Designing a minibinder against a PqqD family protein

The target is a PqqD family protein from Actinomycetes.

Target sequence: MSEEPTIRLRPGAVSWREAEGEVIALDLGTSDYLGVNATGAALWTRIAEGSTEAELVGVLQAQFDVSADRAAADVAAFVGDLRTRGLLET

Starting minibinder: SSEEAAEAREKVKEKLEKLKGHPKFKKLYEKLSAFLEAAEKEEEEEEEEEEEYEEDFEKFFKFKFFSPEKYAALLDILEELEKRIEADEQ

The predicted pose of the binder on its target:
């Protein structure tokens, strides 16, 4: 019955590539580039496919040696940053 | 190697120069030109300043070093944008 919202990149908002486990992205509305390190790239690539916040926490815990509390805080901060930048579907 | 990175950086600069005539790329040109100049200086100054991390700021974004692979990814993004602009102008 859980209907967690899907977090997804807004179509046309960004052009990006994965390189060496990191992400290089260009915000097409502002012309800002974003360098995203390995931790952020793990989240970014799942958000590009569409993901829930719970799934993103699981991604960090599966790939890195972090506690659940730290992973949840990191996900919230990353998603919040993307939302503030206007890069997510609303 | 540093030689490979310098060569890859020059390819990005060449592509960026081709794009600077488009009003849509004005801001992008300014921002990426400044970034590439900073990256070139860092490589010439021997890159000895990587010990100054802001612990929490390194979680998700901004990485200091560019590799040939990251420059190639940026070039791919610029080529994609060039094609989109040309298609819109048709």
């Amino acid at each position: 019955m859980s209907e967690e919202p899907t977090i997804r990149l807004r179509p046309g908002a960004v052009s990006w590539r994965e390189a060496e486990g990191e992400v290089i992205a260009l915000d097409l509305g502002t012309s800002d580039y974003l360098g995203v390190n390995a931790t952020g790239a793990a989240l970014w690539t799942r958000i590009a496919e569409g993901s829930t916040e719970a799934e993103l926490v699981g991604v960090l815990q599966a790939q890195f040696d972090v506690s659940a509390d730290r992973a949840a805080a990191d996900v919230a901060a990353f998603v919040g940053d993307l939302r503030t930048r206007g890069l997510l579907e609303t | 190697s540093s030689e490979e990175a310098a060569e890859a950086r020059e390819k990005v600069k060449e592509k960026l120069e081709k794009l600077k005539g488009h009003p849509k790329f004005k801001k992008l040109y300014e921002k990426l030109s400044a970034f590439l100049e900073a990256a070139e200086k860092e490589e010439e100054e021997e890159e000895e300043e990587e010990e100054e991390y802001e612990e929490d700021f390194e979680k998700f974004f901004k990485f200091k070093f560019f590799s040939p692979e990251k420059y190639a990814a940026l070039l791919d993004i610029l080529e994609e944008l060039e094609k989109r602009i040309e298609a819109d102008e048709q």

Every structure and outcome here is a computed prediction, untested by experiment.

Step 1. We begin with K31Y, in the binder's second helix, where Lys31 rests on the target's Ser31 and forms a salt bridge with its Asp32. According to the prediction, the variant binds worse than the running best, for now the starting design. The tyrosine lies along the target's Ser31, Asp32 and Tyr33 and hydrogen bonds to Tyr33's backbone, but apparently this cannot replace the charge pairing. We keep lysine.

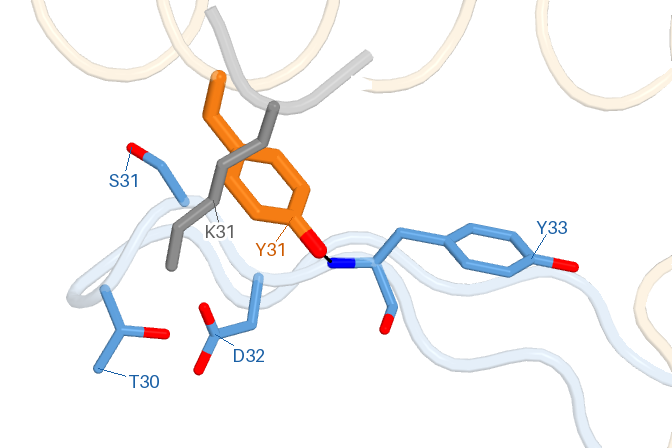
K31Y beside target Ser31, Asp32 and Tyr33, with the old side chain gray, the new one orange and target residues blue. Dashes in these pictures mark polar contacts in a single prediction; a bond that most other predictions lack is treated as absent in the text.

Step 2. Next is A73P, in the third helix, where the binder's Ala73 sits against the target's Arg17. Judged against the running best, it confers greatly diminished predicted binding, and the complex can no longer be modelled with confidence. Proline lacks the backbone NH that a helix needs, so it probably distorts this one. Alanine stays.

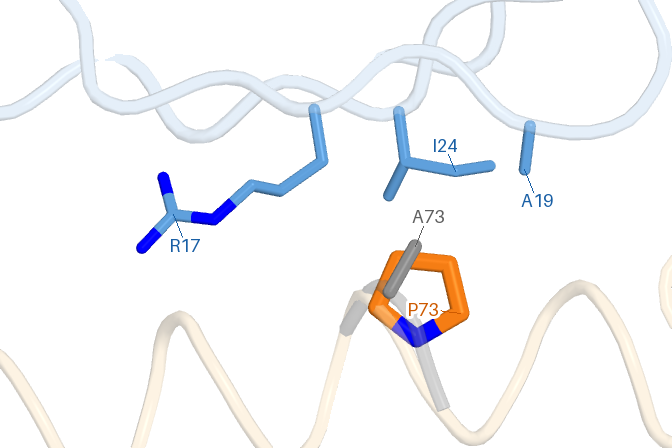
A73P with target Arg17, Ala19 and Ile24.

Step 3. Further along that helix comes E80Y. The binder's Glu80 hydrogen bonds to the target's Ser15 and pairs with its Arg17. For predicted binding, the edit is roughly neutral. Tyrosine gives up both polar interactions and simply leans on Ser15, so either they contribute little or the ring makes up for them. We leave Glu80 in place.

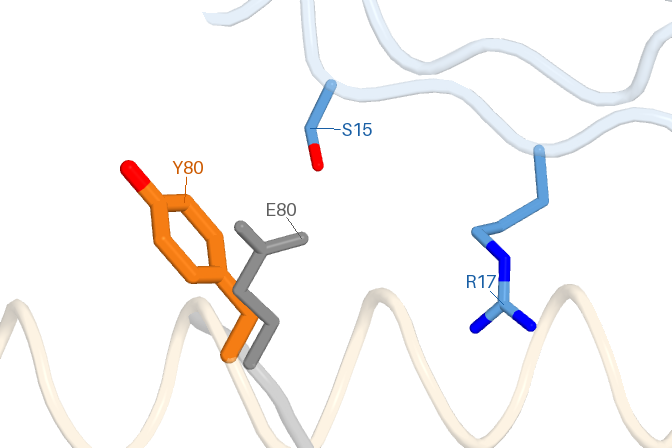
E80Y with target Ser15 and Arg17.

Step 4. Now take F60Y/K70W. The binder's loop residue Phe60 makes a backbone hydrogen bond with the target's Asn37 and nestles among its Thr39, Gly40, Asp74 and Phe78. Lys70, in the binder's third helix, touches target Ile24 and forms a salt bridge with Glu22. Introduced together, the edits are a predicted setback. Tyr60 keeps the backbone bond but otherwise retains only Phe78, while Trp70 keeps its neighbors without the salt bridge. Either loss could be responsible, and we adopt neither edit.

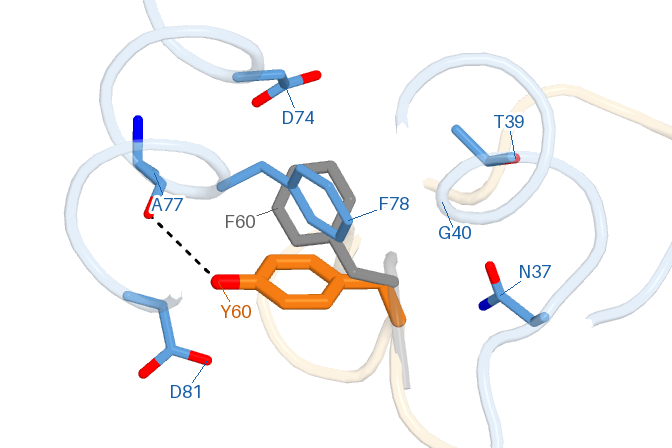
F60Y among target Asn37, Thr39, Gly40, Asp74 and Phe78.

Step 5. K27N alters a second-helix lysine lying against the target's Thr30 and Ser31. Compared with the running best, it is predicted to leave affinity about the same. Asparagine hydrogen bonds to the Thr30 backbone, and elsewhere the binder's Leu74 settles against target Ile24. A long, charged side chain seems unnecessary here, but without a gain the edit is not kept.

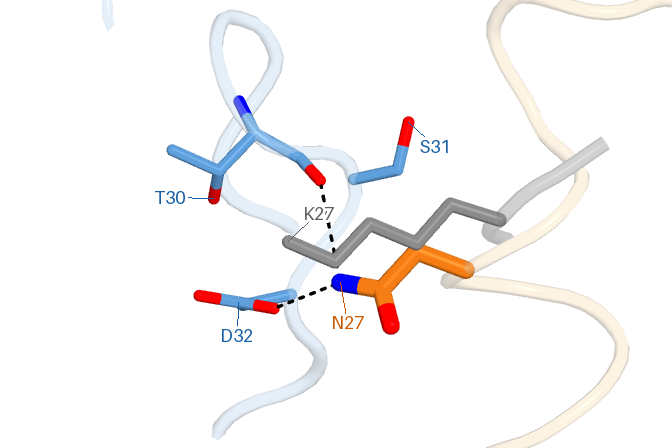
K27N with target Thr30, Ser31 and Asp32.

Step 6. K27S/F60N/E69Y changes that same lysine, the pocket-filling Phe60, and the binder's third-helix Glu69, which touches the target's like-charged Glu20. The prediction has this variant binding worse than the running best. Ser27 only grazes its target neighbors, Tyr69 rests on Glu20, and Asn60 keeps nothing but the backbone bond. The vacated pocket is a plausible cause, although the edits cannot be separated. All are dropped.

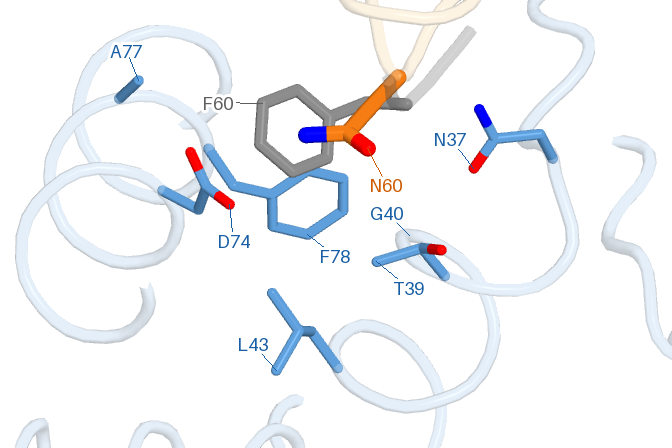
F60N among target Asn37, Thr39, Gly40, Asp74 and Phe78.

Step 7. L28G removes a side chain from the binder's second helix that touches the target's Leu26 and Ser31. Against the running best, it confers no clear change in predicted binding. Glycine just brushes Ser31, while the binder's Arg84 gains contact with the target's own Leu28, perhaps offsetting the loss. The running best is unchanged.

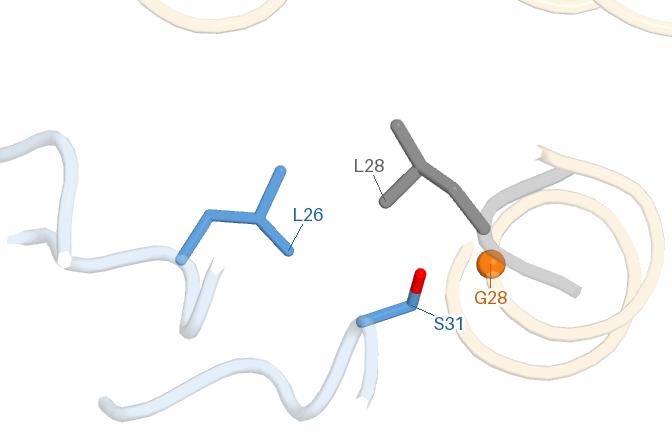
L28G with target Leu26 and Ser31.

Step 8. Consider K62P/K70Q/L74H. The binder's loop residue Lys62 bonds backbone to backbone with target Gly35, its Lys70 pairs with target Glu22, and its third-helix Leu74 skims target Ile24. For modelled binding, the combination is detrimental. Pro62, having no NH to donate, loses the backbone bond and rests on target Asn37. Gln70 trades the salt bridge for a hydrogen bond. His74 reaches target Ile24 and Tyr33, while the binder's Phe35 loses Tyr33. With several plausible causes, we cannot single one out, and we keep none of the edits.

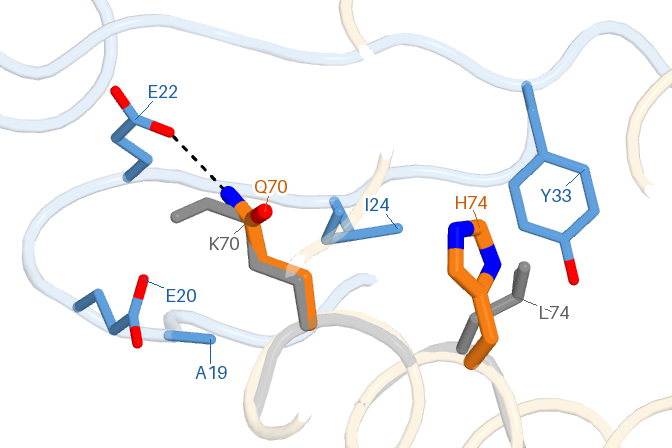
K70Q and L74H with target Glu22, Ile24 and Tyr33.

Step 9. G21D/L28I changes a binder loop glycine with no lasting target contact, along with the leucine beside the target's Leu26 and Ser31. In this binder, the pair is a predicted improvement. Asp21 still stays clear of the target, and Ile28 touches what leucine did, so the contacts do not explain the gain or tell us which edit supplies it. Both enter the new running best.

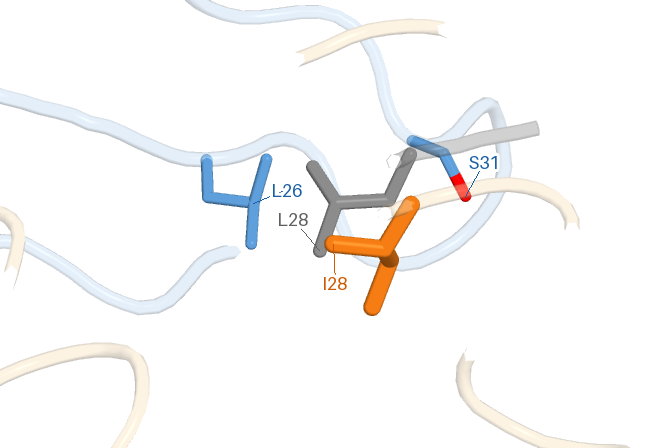
L28I with target Leu26 and Ser31.

Step 10. F60I/E69H replaces the binder's ring in the target pocket near Phe78 and its glutamate beside target Glu20. Compared with the running best, it is predicted to reduce affinity. His69 still touches Glu20, but Ile60 loses both the pocket and the backbone bond to target Asn37. The binder's neighboring Lys59 also loses its bond to Asn37 and its salt bridge with target Asp74. This suggests that Phe60 holds the loop in place, though it was not changed alone. We discard the pair.

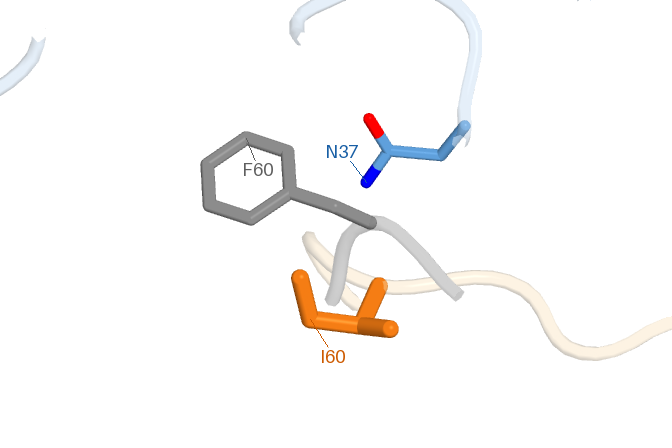
F60I near target Asn37, with the old binder laid onto the new pose.

Step 11. E55T changes a binder loop glutamate that only glances off the target's Arg70. According to the prediction, the variant binds much like the running best. Threonine makes no persistent contact with the target, and there was probably little to lose at this margin of the interface. Glu55 remains.

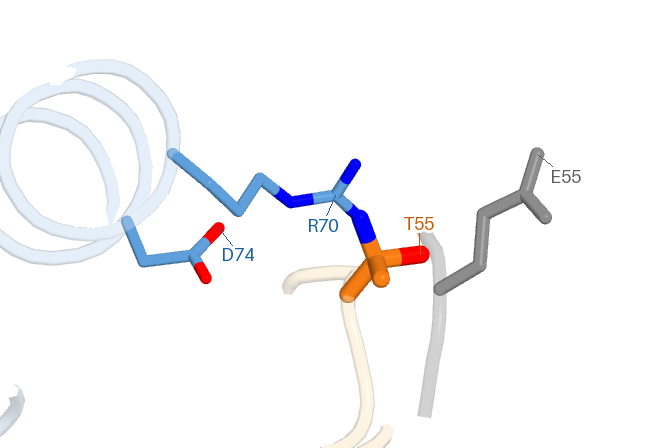
E55T with target Arg70 and Asp74.

Step 12. F66L changes another binder loop residue, a phenylalanine that has no consistent contact with the target. Judged against the running best, it confers improved predicted binding. Leucine now sits against the target's Tyr33. The smaller, more flexible side chain presumably fits beside that ring while remaining hydrophobic. We carry Leu66 forward.

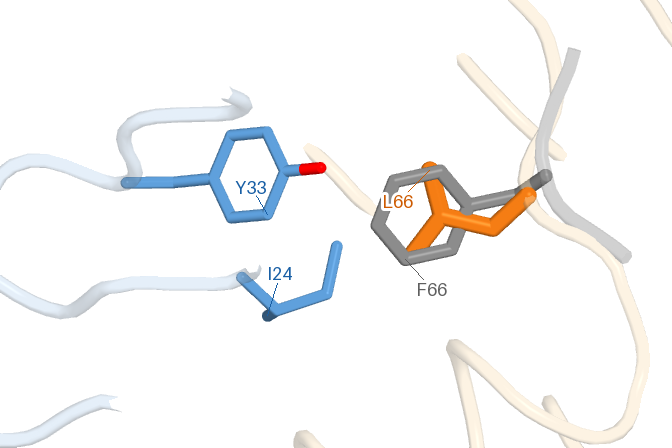
F66L with target Ile24 and Tyr33.

Step 13. In L32I/E69N, the binder's second-helix Leu32 starts out grazing target Tyr33, and its Glu69 lies against target Glu20. For predicted binding, the pair is detrimental. Yet Ile32 contacts target Leu26 and Tyr33, Asn69 hydrogen bonds to Glu20, and the binder's Asp76 gains a salt bridge with target Arg17. These additions do not account for the decline, a reminder that more contacts need not mean a better design. Neither edit stays.

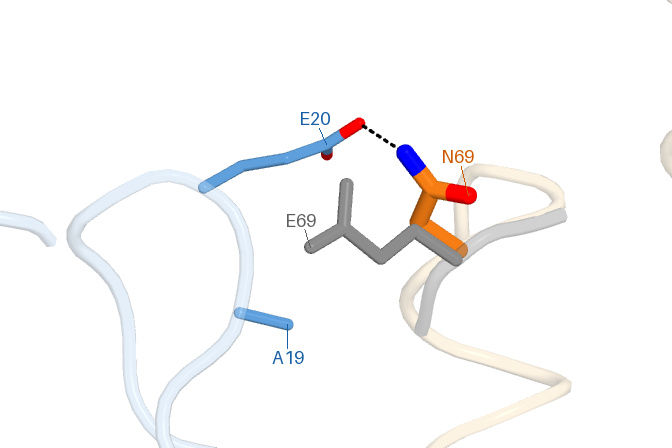
E69N with target Ala19 and Glu20.

Step 14. E69K, on its own, reverses the binder's charge next to the target's Glu20. Introduced into this binder, it is an essentially neutral change for computed binding. Lysine touches Glu20 without forming a salt bridge, and the binder's Lys62 picks up contact with target Asn37. The like-charge pairing was apparently costing little, so we retain Glu69.

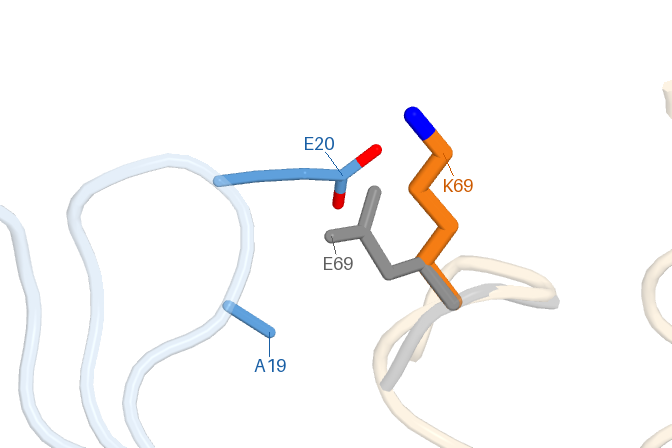
E69K with target Ala19 and Glu20.

Step 15. Now K31N/F61E/K62T. The binder's Lys31 pairs with target Asp32. In the loop, its Phe61 lies against target Leu34, Val36, Phe78 and Asp81, and its Lys62 pairs with target Glu22 and bonds to Gly35's backbone. Compared with the running best, the trio is predicted to weaken affinity. The pose shifts and the loop's backbone bonds slip by a residue, with Glu61 taking target Gly35 and Lys59 replacing Phe60 at target Asn37. Glu61 ends up near the like-charged Glu22, Thr62 disengages, and Asn31 offers only hydrogen bonds. Lost hydrophobic packing and lost salt bridges may both contribute. We keep none.

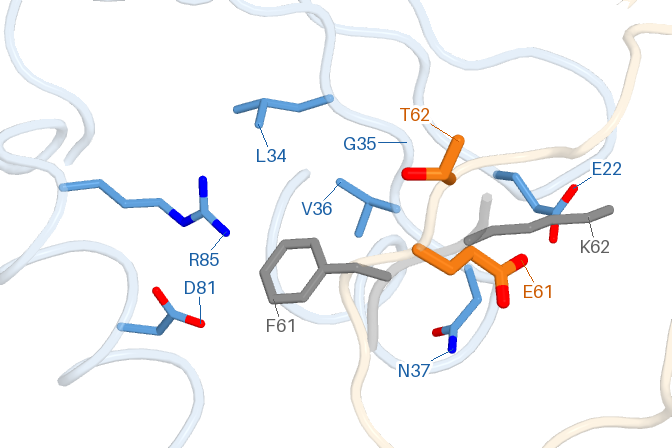
F61E and K62T with target Glu22, Leu34, Gly35, Val36 and Asn37.

Step 16. F35E/S67K/L74E changes the binder's second-helix Phe35, which contacts target Tyr33, its loop residue Ser67, which hydrogen bonds to target Glu20, and its Leu74, now resting on target Ile24. The prediction has this variant binding far worse than the running best, and yields no trustworthy arrangement of the complex. Burying carboxylates against a hydrophobic surface is a likely problem, though we cannot exclude a role for Lys67. All are set aside.

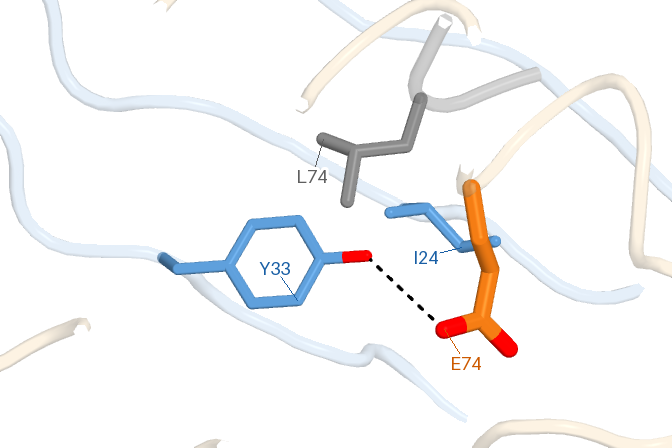
L74E with target Ile24 and Tyr33.

Step 17. F57D/F63I/K64Y changes three binder loop residues, none in regular contact with the target. Judged against the running best, the set confers stronger predicted binding. Asp57 and Tyr64 remain out of contact, and Ile63 only brushes target Tyr33. The loop's own shape may benefit, but the contacts give no real explanation and no single edit can take credit. All three join the running best.

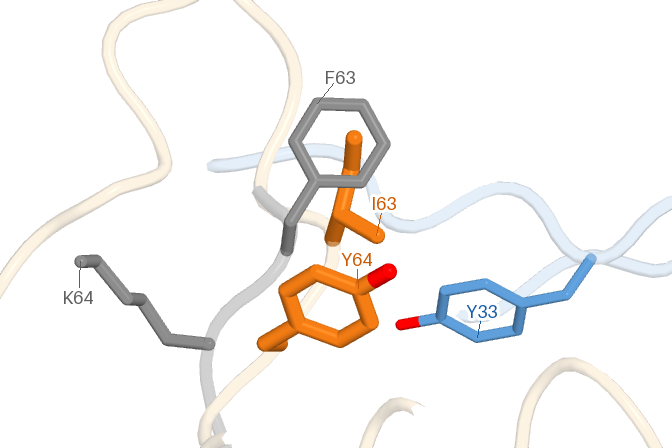
F63I and K64Y near target Tyr33.

Step 18. F35G/F60W takes the binder's ring away from target Tyr33 and enlarges the one in the pocket by target Phe78. For predicted binding, this is severely detrimental. Trp60 preserves the backbone bond and most pocket contacts, losing Gly40. Gly35 makes a backbone hydrogen bond to Tyr33, and the binder's Leu32 and Ile63 close in on that ring as Leu66 leaves it. Glycine may leave a cavity and loosen the helix, or tryptophan may fit poorly. Both phenylalanines stay.

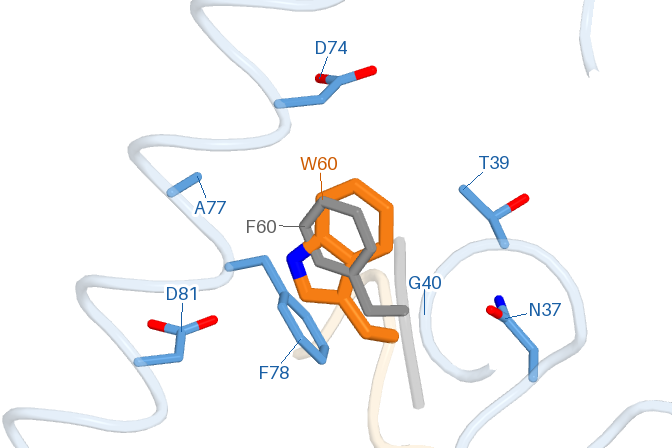
F60W among target Asn37, Thr39, Gly40, Asp74 and Phe78.

Step 19. In K27G/D76W/L81V, the binder's Lys27 starts out bonded to target Gly29's backbone and touching Thr30 and Ser31. In its third helix, Asp76 skims target Arg17 and Leu81 contacts target Leu28. Introduced together, the edits are about neutral for predicted binding. Gly27 and Val81 keep only faint contacts, Trp76 lies against Arg17, and the binder's Glu80 loses its salt bridge there. Its Ile28 gains a backbone bond to target Ser31. Gains and losses may cancel, or these positions may matter little. The edits are not kept.

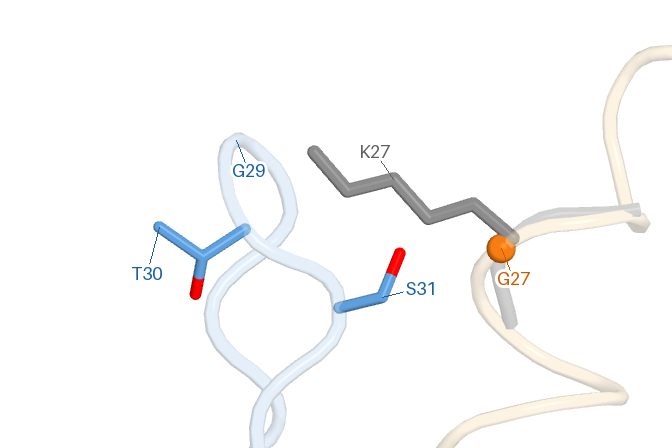
K27G with target Gly29, Thr30 and Ser31.

The best design overall comes from step 17 and carries G21D/L28I/F57D/F63I/K64Y/F66L. It is predicted to bind far better than the start, with a confidently modelled interface.

Final sequence: SSEEAAEAREKVKEKLEKLKDHPKFKKIYEKLSAFLEAAEKEEEEEEEEEEEYEEDDEKFFKIYFLSPEKYAALLDILEELEKRIEADEQ

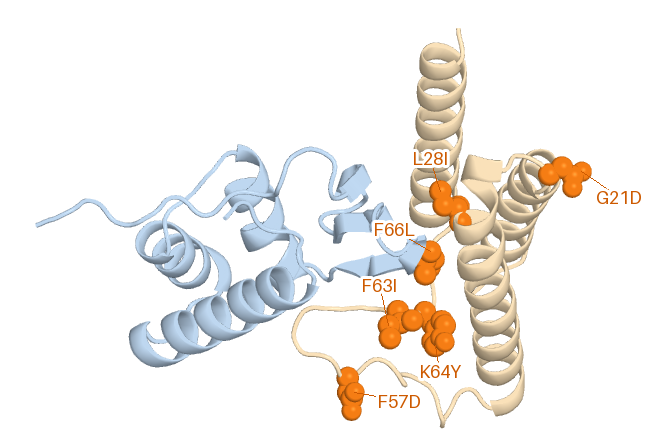
The final complex, with the target pale blue, the binder pale orange and side chains that differ from the start as orange spheres.

So what does this target want? The predictions favor a binder loop that runs along the target's Gly35 and Asn37, making backbone hydrogen bonds through Lys59, Phe60 and Lys62. They favor phenylalanine at binder positions 60 and 61, against the surface around target Phe78. Every variant replacing Phe60 fares worse, although each carries other edits too.

They also favor hydrophobic cover for the target's Ile24, Leu26 and Tyr33. The binder supplies this with Phe35 and Leu66 on Tyr33, Ile28 on Leu26, and Ala73, Leu74 and the never-varied Ile77 on Ile24. Around these, binder lysines at 31, 59 and 70 pair with target Asp32, Asp74, and Glu20 and Glu22, respectively, with Lys31 the only one tested alone. Binder positions 27, 55, 69 and 80 each tolerate a substitution without predicted gain.

Above all, the predictions argue against proline at binder position 73 and, less directly, against acidic residues on the hydrophobic contacts, stripping away Phe35, or disturbing the loop's backbone bonds.